The target is the tRNA threonylcarbamoyladenosine biosynthesis protein TsaE from Portibacter.

Target sequence: MEHKFNIETLADLDDLSVKIIALSEAYKVFIFNGDLGSGKTTLIKKLIAKLGCDDHVSSPTFSIVNEYSGPIYHFDLYRIKDTEELEDIGFFQYLDSGNYCFIEWPGIAVPYLDMPFVEIKMSILENNTRNVLILGS

Starting minibinder sequence: PTLLERIMDFIESIDFSTLDPKIAKRIRALVTYGRYNFEGIKDKNGKLQYVRALLEQLKEGMKKAKSDELYDDLAEAYSLAEALYDEVAAQ

Structure prediction before any mutation:
């Protein structure tokens, strides 16, 4: 399954978030690819809010994982160097829990995604708009 | 073709029929991911993270290879991935 979006306005971003939430009925794991400043964390904040969590959402870049009520797990794997470090943070337990996982910088985790997942690719265009591609496994 | 594309093409040419199915699946997942995403990762550390993941899985494949031919093919893929790592690290 494949969907394409061009994000120029806040309304476009909201339309994107609605589409992704519709997929959350069938998918629990969402991986996010995009450059720094592409809006990944902003989008994830909207998704967590639409899943009914009112908790304050912040980037887990230094904490590596933030847990929200739901439960919802938000990962930023940027600093993870190998599989041993994934094991050390308990990543596989979160991944196998059956709860929502939103994963930024997913490269190291890709080999271990044995379940259906959604891939969200975000790109910044020259005019500061975003191109978003949604791929379902 | 780019060095990444050459690596992906080479790995896809390898006969994985005798490799541990879990390891084969992990390598194929990284090939698919790399083809679609690697060039779009502009962050140096993000690119290096992907290449380290690929190197790790190729090394696991080499450890489990049941034939010299499979081992040699995986070792060649590993050597090419090391060249990619060095290329990115030098940027």
């Amino acid at each position: 399954m494949e969907h394409k979006f061009n994000i120029e306005t806040l309304a476009d971003l909201d339309d994107l978030s609605v589409k992704i939430i519709a997929l959350s009925e069938a998918y629990k794991v969402f991986i996010f690819n995009g450059d720094l400043g592409s809006g990944k964390t902003t989008l994830i904040k909207k998704l967590i809010a639409k899943l009914g969590c009112d908790d304050h959402v912040s980037s887990p870049t230094f904490s590596i994982v933030n847990e929200y009520s739901g439960p919802i797990y938000h990962f930023d794997l940027y600093r993870i160097k190998d599989t041993e470090e994934l094991e050390d943070i308990g990543f596989f337990q979160y991944l196998d829990s059956g709860n929502y996982c939103f994963i930024e910088w997913p490269g190291i985790a890709v080999p271990y995604l044995d379940m259906p997942f959604v891939e969200i690719k975000m790109s910044i265009l020259e005019n500061n708009t975003r191109n978003v591609l949604i791929l379902g496994s | 073709p780019t060095l990444l594309e050459r690596i992906m093409d080479f790995i896809e040419s390898i006969d994985f029929s005798t490799l541990d199915p879990k390891i084969a699946k992990r390598i194929r997942a990284l090939v698919t991911y790399g083809r679609y995403n690697f060039e779009g990762i502009k962050d140096k550390n993000g690119k290096l993270q992907y290449v380290r993941a690929l190197l790790e899985q190729l090394k696991e494949g080499m450890k489990k290879a049941k034939s010299d031919e499979l081992y040699d093919d995986l070792a060649e893929a590993y050597s090419l991935a090391e060249a990619l790592y060095d290329e990115v690290a030098a940027q």

All structures and binding effects described here come from prediction rather than measurement.

Should the binder carry E56D, its predicted affinity falls far below that of the template (the best design so far, here the starting one). Binder E56, in helix 3, packs against target T83 and hydrogen-bonds to it, backbone included. Aspartate keeps the charge but only grazes target D82 and T83, and binder R52 loses its hydrogen bond to the target K81 backbone. The shorter side chain probably lacks the reach.

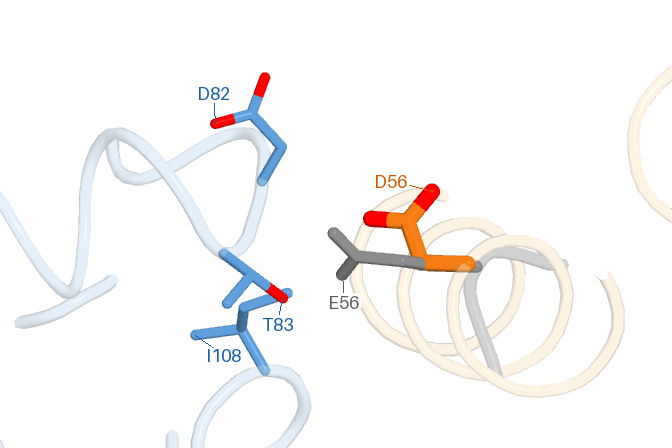
E56D beside target D82, T83 and I108, with the old side chain in gray, the new one in orange and target residues in blue. Each close-up shows one of several predicted models, with close polar atoms joined by dashes; the description keeps to bonds found in a majority of the models.

With N45D, the binder's modelled hold on the target loosens sharply. N45, in binder helix 3, rests on target Y78 and hydrogen-bonds to its backbone. The variant cannot be placed reliably, so its contacts are unknown. One possibility is that the site needs the amide's hydrogen-bond donor, which aspartate lacks.

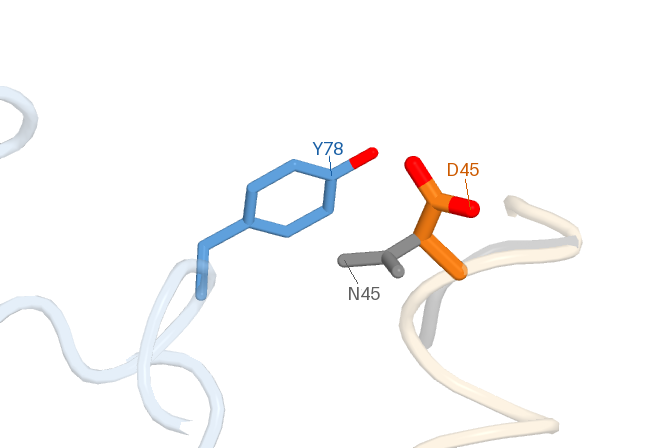
N45D near target Y78, with the variant laid onto the template's pose.

Predicted affinity following A53P decreases relative to the template. Binder A53, in helix 3, lies against target I108, and proline touches both I108 and P111. Its neighbours rearrange, however. Binder Q49 trades its packing on I108 for a backbone hydrogen bond there and new contacts with target Y78, while binder R52 and E56 lose their bonds to the target K81 and T83 backbones. Proline plausibly distorts the helix that aligns them.

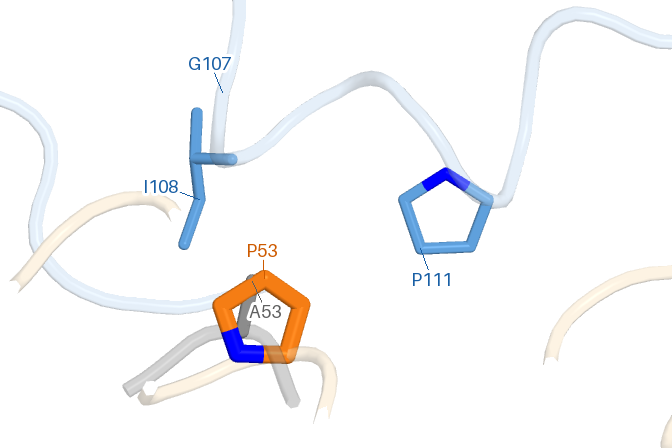
A53P with target G107, I108 and P111.

Benchmarked against the template, the D43S variant ranks lower for predicted binding. D43, in the binder loop between helices 2 and 3, hydrogen-bonds to target Y78 and packs against Y78 and W105. Serine retains only the W105 contact, suggesting that its small hydroxyl side chain cannot stand in for the carboxylate at Y78.

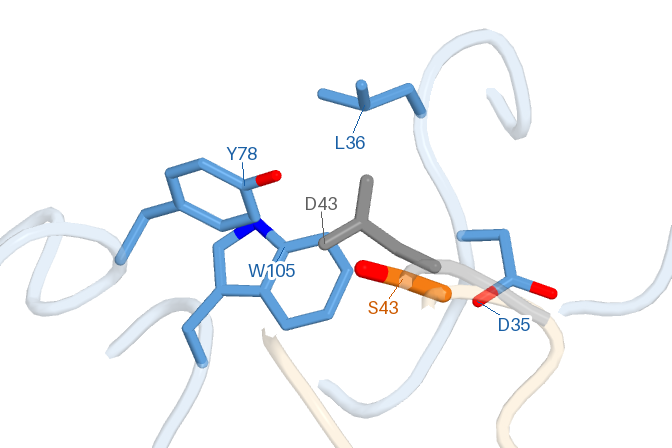
D43S among target D35, L36, Y78 and W105.

Should the binder carry Q49T, its affinity is expected to drop steeply. From helix 3, binder Q49 hydrogen-bonds to the backbone of target L77, I80 and G107 and packs on I108. Threonine merely brushes target Y78, I80 and I108, and a new hydrogen bond from binder N45 to target K81 does not compensate. A long side chain with an amide tip seems necessary to engage these backbone groups.

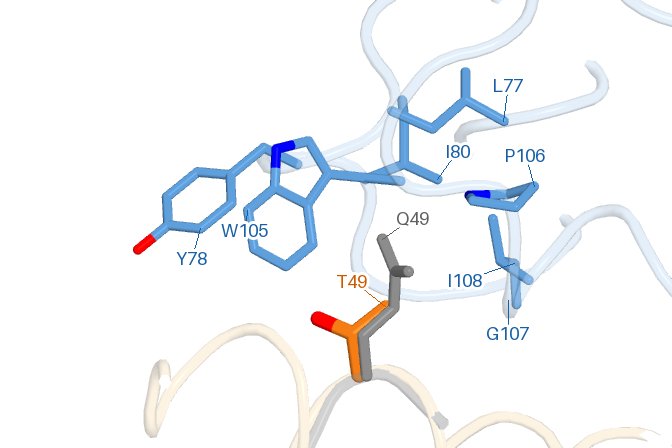
Q49T with target L77, Y78, I80, W105, P106, G107 and I108.

With D43V, the computed hold on the target weakens. Valine in the binder loop keeps the packing against target Y78 and W105 and adds target L36, but it cannot hydrogen-bond to Y78. As with serine, the missing bond is the likely cost, and extra nonpolar contact does not repay it.

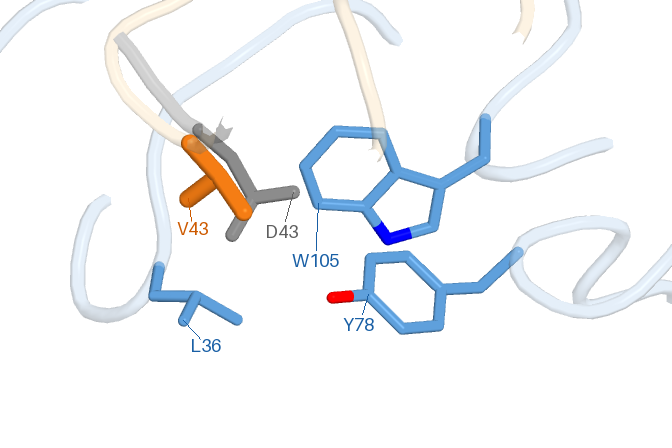
D43V beside target L36, Y78 and W105.

Relative to the template, modelled affinity declines following Q57M. Binder Q57, in helix 3, lies against target P111 and hydrogen-bonds to target Y112. Methionine, of similar length, preserves the P111 packing but loses the bond, which points to the polar tip as the useful part of glutamine here.

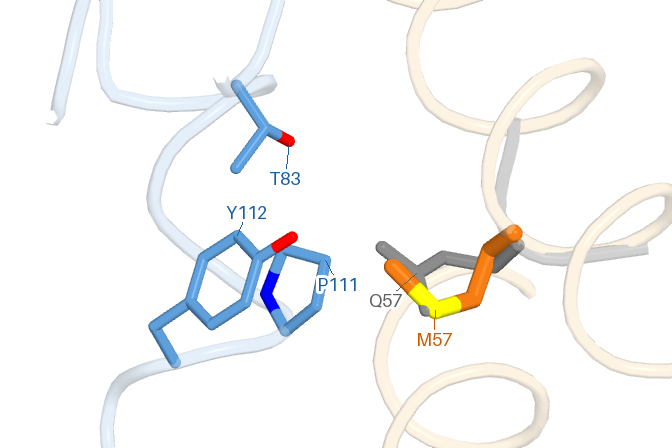
Q57M near target T83, P111 and Y112.

Set against the template, the K42M variant ranks far lower for predicted binding. K42, in the binder loop, packs against target D35, whereas methionine finds no stable partner. Binder I41 gains contact with target G34, but binder L30 leaves target V110 and binder D43 stops packing on target Y78. Lysine's positive charge near the acidic D35 may help seat the binder, although no salt bridge is modelled.

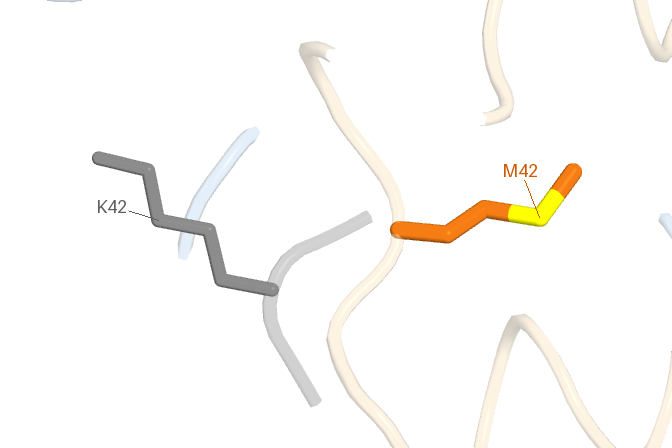
K42M, with the old binder laid onto the new pose and no target residue close enough to be drawn.

Should the binder carry R52Y, its predicted affinity falls. Binder R52, in helix 3, hydrogen-bonds to the backbone of target K81, while tyrosine instead rests against target D82. Arginine's flexible, donor-rich side chain appears better suited to this loop than a rigid ring.

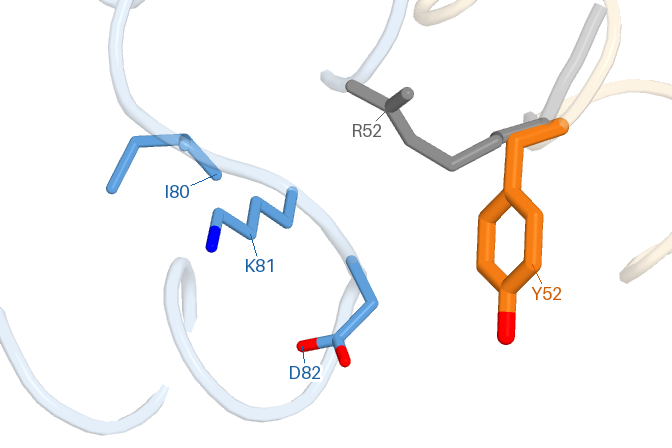
R52Y beside target I80, K81 and D82.

With A29M, the modelled grip on the target slackens greatly. A29, in binder helix 2, makes only glancing contact with target V110 and P111, and the methionine variant has no dependable binding arrangement. A lightly touching alanine need not imply spare room, and the larger side chain may crowd the target helix.

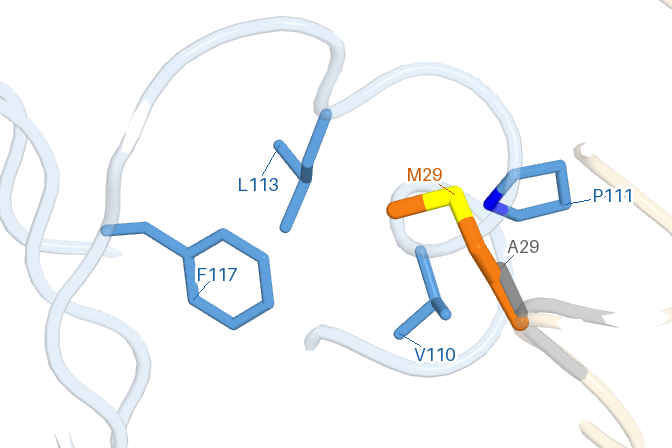
A29M near target V110, P111, L113 and F117, with the variant laid onto the template's pose.

Computed affinity following K25H is lower than the template's. Binder K25, in helix 2, forms a salt bridge with target D114. Histidine, shorter and mostly neutral, only skims target P111 and D114, so the lost charge pair probably accounts for the decline.

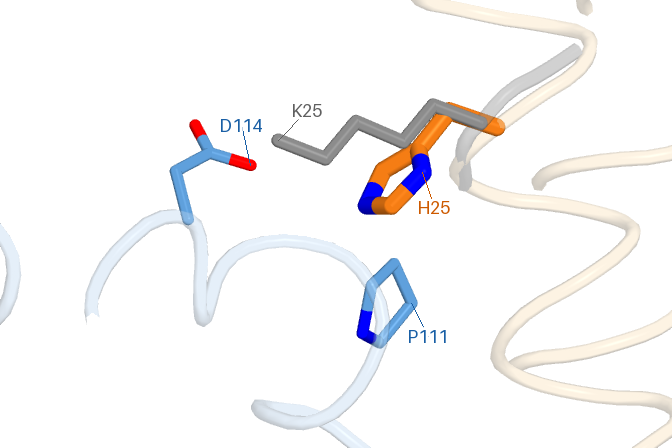
K25H with target P111 and D114.

Compared with the template, the D43Y variant ranks much lower for predicted binding. No trustworthy placement emerges to show what becomes of the binder loop's contacts with target Y78 and W105. Like serine and valine, tyrosine removes the carboxylate that bonds to Y78, and its bulk may also be hard to fit beside these aromatic residues.

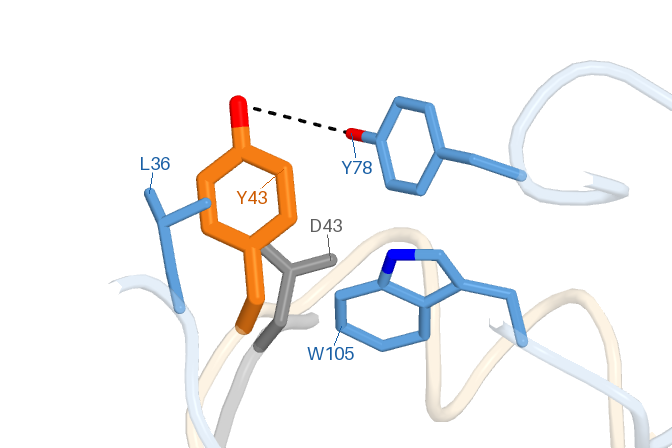
D43Y beside target L36, Y78 and W105.

Should the binder carry E56N, its affinity is expected to fall. Asparagine in helix 3 makes only faint contact with target T83 and Y112, giving up glutamate's packing and hydrogen bonds at T83. Both shorter replacements, one charged and one neutral, let go of T83, which supports the inference that length matters.

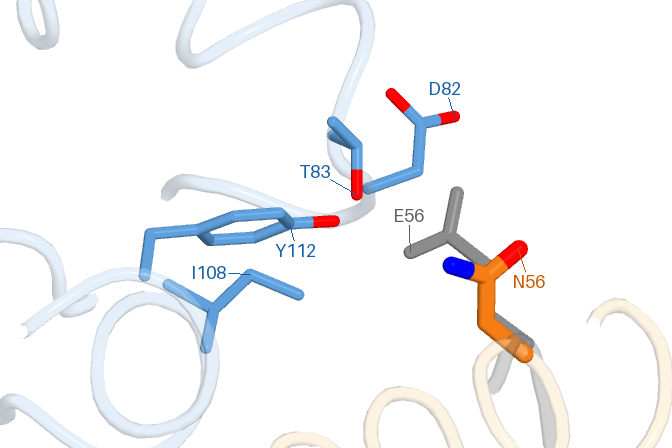
E56N with target D82, T83, I108 and Y112.

With K25N, the predicted hold on the target loosens markedly. The position of this variant on the target is uncertain, leaving no new contacts to interpret. Asparagine is short and uncharged and cannot reproduce the salt bridge from binder helix 2 to target D114. Together with histidine, it suggests a need for a long, positive side chain.

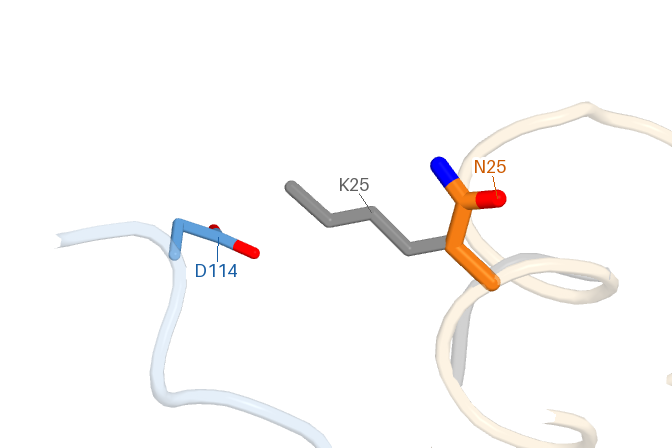
K25N near target D114, with the variant laid onto the template's pose.

Predicted affinity following Y36R increases relative to the template. Binder Y36, in helix 2, engages the target through a backbone hydrogen bond to K121. Arginine keeps that bond, forms a salt bridge with target E119 and packs against target L135. It likely suits these strands because it combines a positive tip for the glutamate with an aliphatic stem for the leucine. This variant becomes the template.

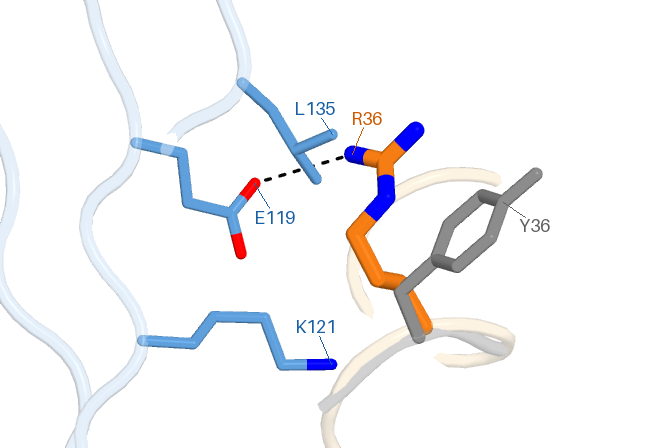
Y36R with target E119, K121 and L135.

Benchmarked against the new template, the Q49L variant ranks lower for modelled binding. Leucine in binder helix 3 maintains the packing on target I108 but offers no hydrogen bonds to the backbone of target L77, I80 or G107. Threonine also loses those bonds, so glutamine's value seems to lie in placing its amide there as well as in filling space.

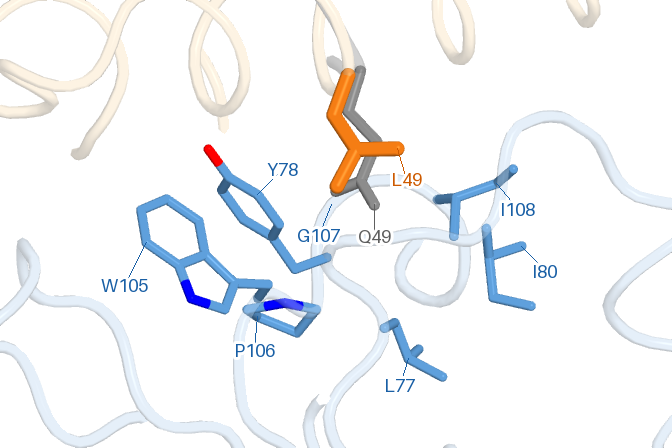
Q49L among target L77, Y78, I80, W105, P106, G107 and I108.

Should the binder carry A53L, its predicted affinity falls substantially. Alanine lets binder helix 3 lie against target I108, whereas the leucine variant yields no reliable complex. Leucine is comfortable in helices, so crowding is the likelier explanation. Taken with proline, it suggests that the position needs to be both small and helix-compatible.

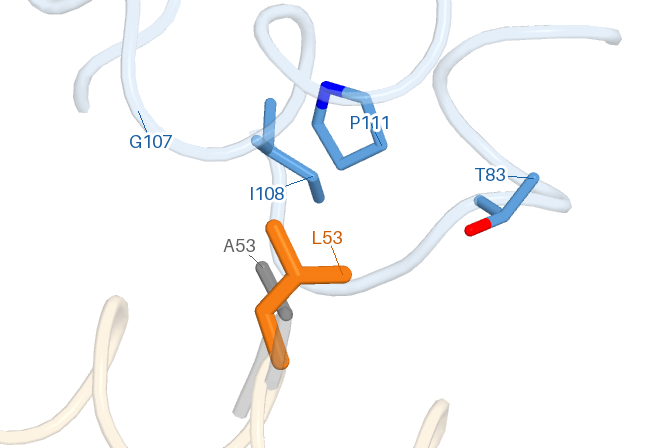
A53L near target T83, G107, I108 and P111.

With D43V, now made alongside R36, the modelled hold again loosens. In this template, binder D43 has a backbone hydrogen bond to target D35 in addition to its bond to Y78. Valine keeps only the packing on target Y78 and W105, and binder Q49 loses its bond to the target G107 backbone. The preference for aspartate, probably for its polar contacts, thus appears in both backgrounds.

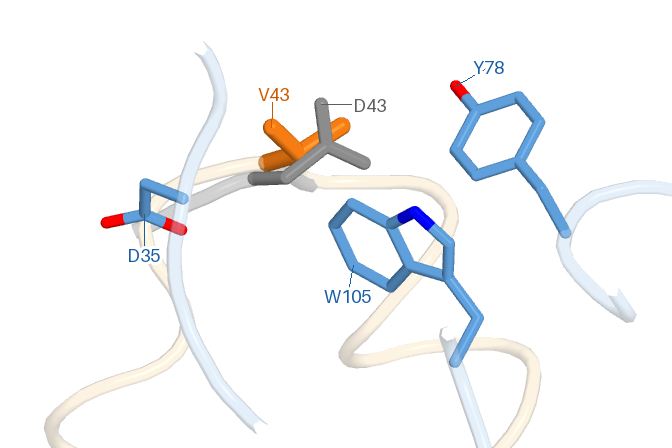
D43V with target D35, Y78 and W105.

Computed affinity following G40D rises above the template's. G40, at the end of binder helix 2, has no side chain and scarcely meets target D35. Aspartate packs against target K121 and forms a salt bridge with it. The gain plausibly comes from supplying a complementary charge where there is no substantial contact to lose. The edit is retained.

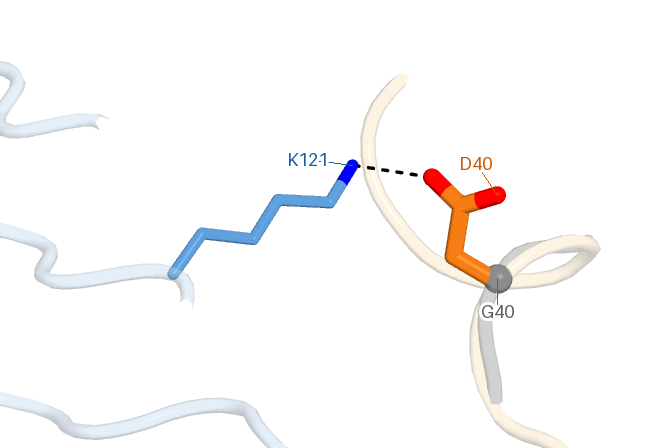
G40D beside target K121.

The best design overall is Y36R+G40D. It is predicted to bind better than the starting design, and its interface is modelled with confidence.

Final sequence: PTLLERIMDFIESIDFSTLDPKIAKRIRALVTYGRRNFEDIKDKNGKLQYVRALLEQLKEGMKKAKSDELYDDLAEAYSLAEALYDEVAAQ

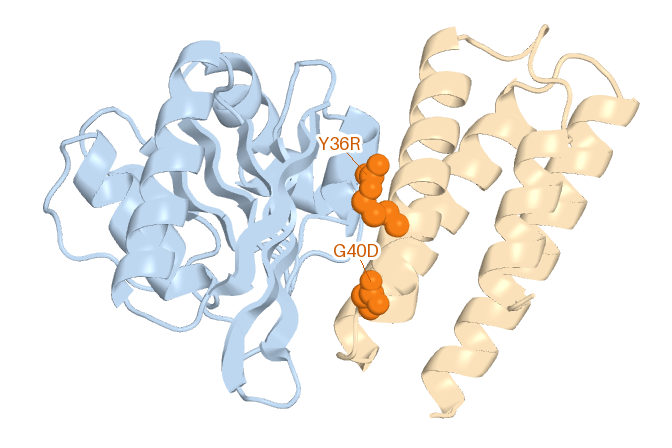
The final complex, with the target in pale blue, the binder in pale orange and the side chains that differ from the start as orange spheres.

The predictions favor complementary charges along binder helix 2: lysine at 25 for target D114, arginine at 36 for target E119 and L135, and aspartate at 40 for target K121. The same helix places R26, L30 and Y33 against the target surface spanning P106 to Y112, with hydrogen bonds from binder Y33 to target N33 and from binder N37 to target E119. These latter binder positions are not varied, so their preferences remain untested.

In the binder loop and helix 3, the predictions favor polar side chains of the right length and bonding character. Binder K42 lies against target D35, and binder D43 and N45 hydrogen-bond to target Y78. Binder Q49 reaches the backbone of target L77, I80 and G107, and binder R52 that of target K81, while binder E56 holds target T83 and binder Q57 bonds to target Y112. Alanine is preferred at binder positions 29 and 53, facing the target's short helical stretch around I108 to P111.

The predictions argue against enlarging those alanines, putting proline at 53, shortening the side chains at 25, 49 or 56, placing a negative charge at 45, or exchanging the polar side chains at 42, 43, 49, 52 and 57 for nonpolar or aromatic ones. They favor keeping the existing hydrogen bonds and adding charge pairs where a binder side chain is not yet engaged.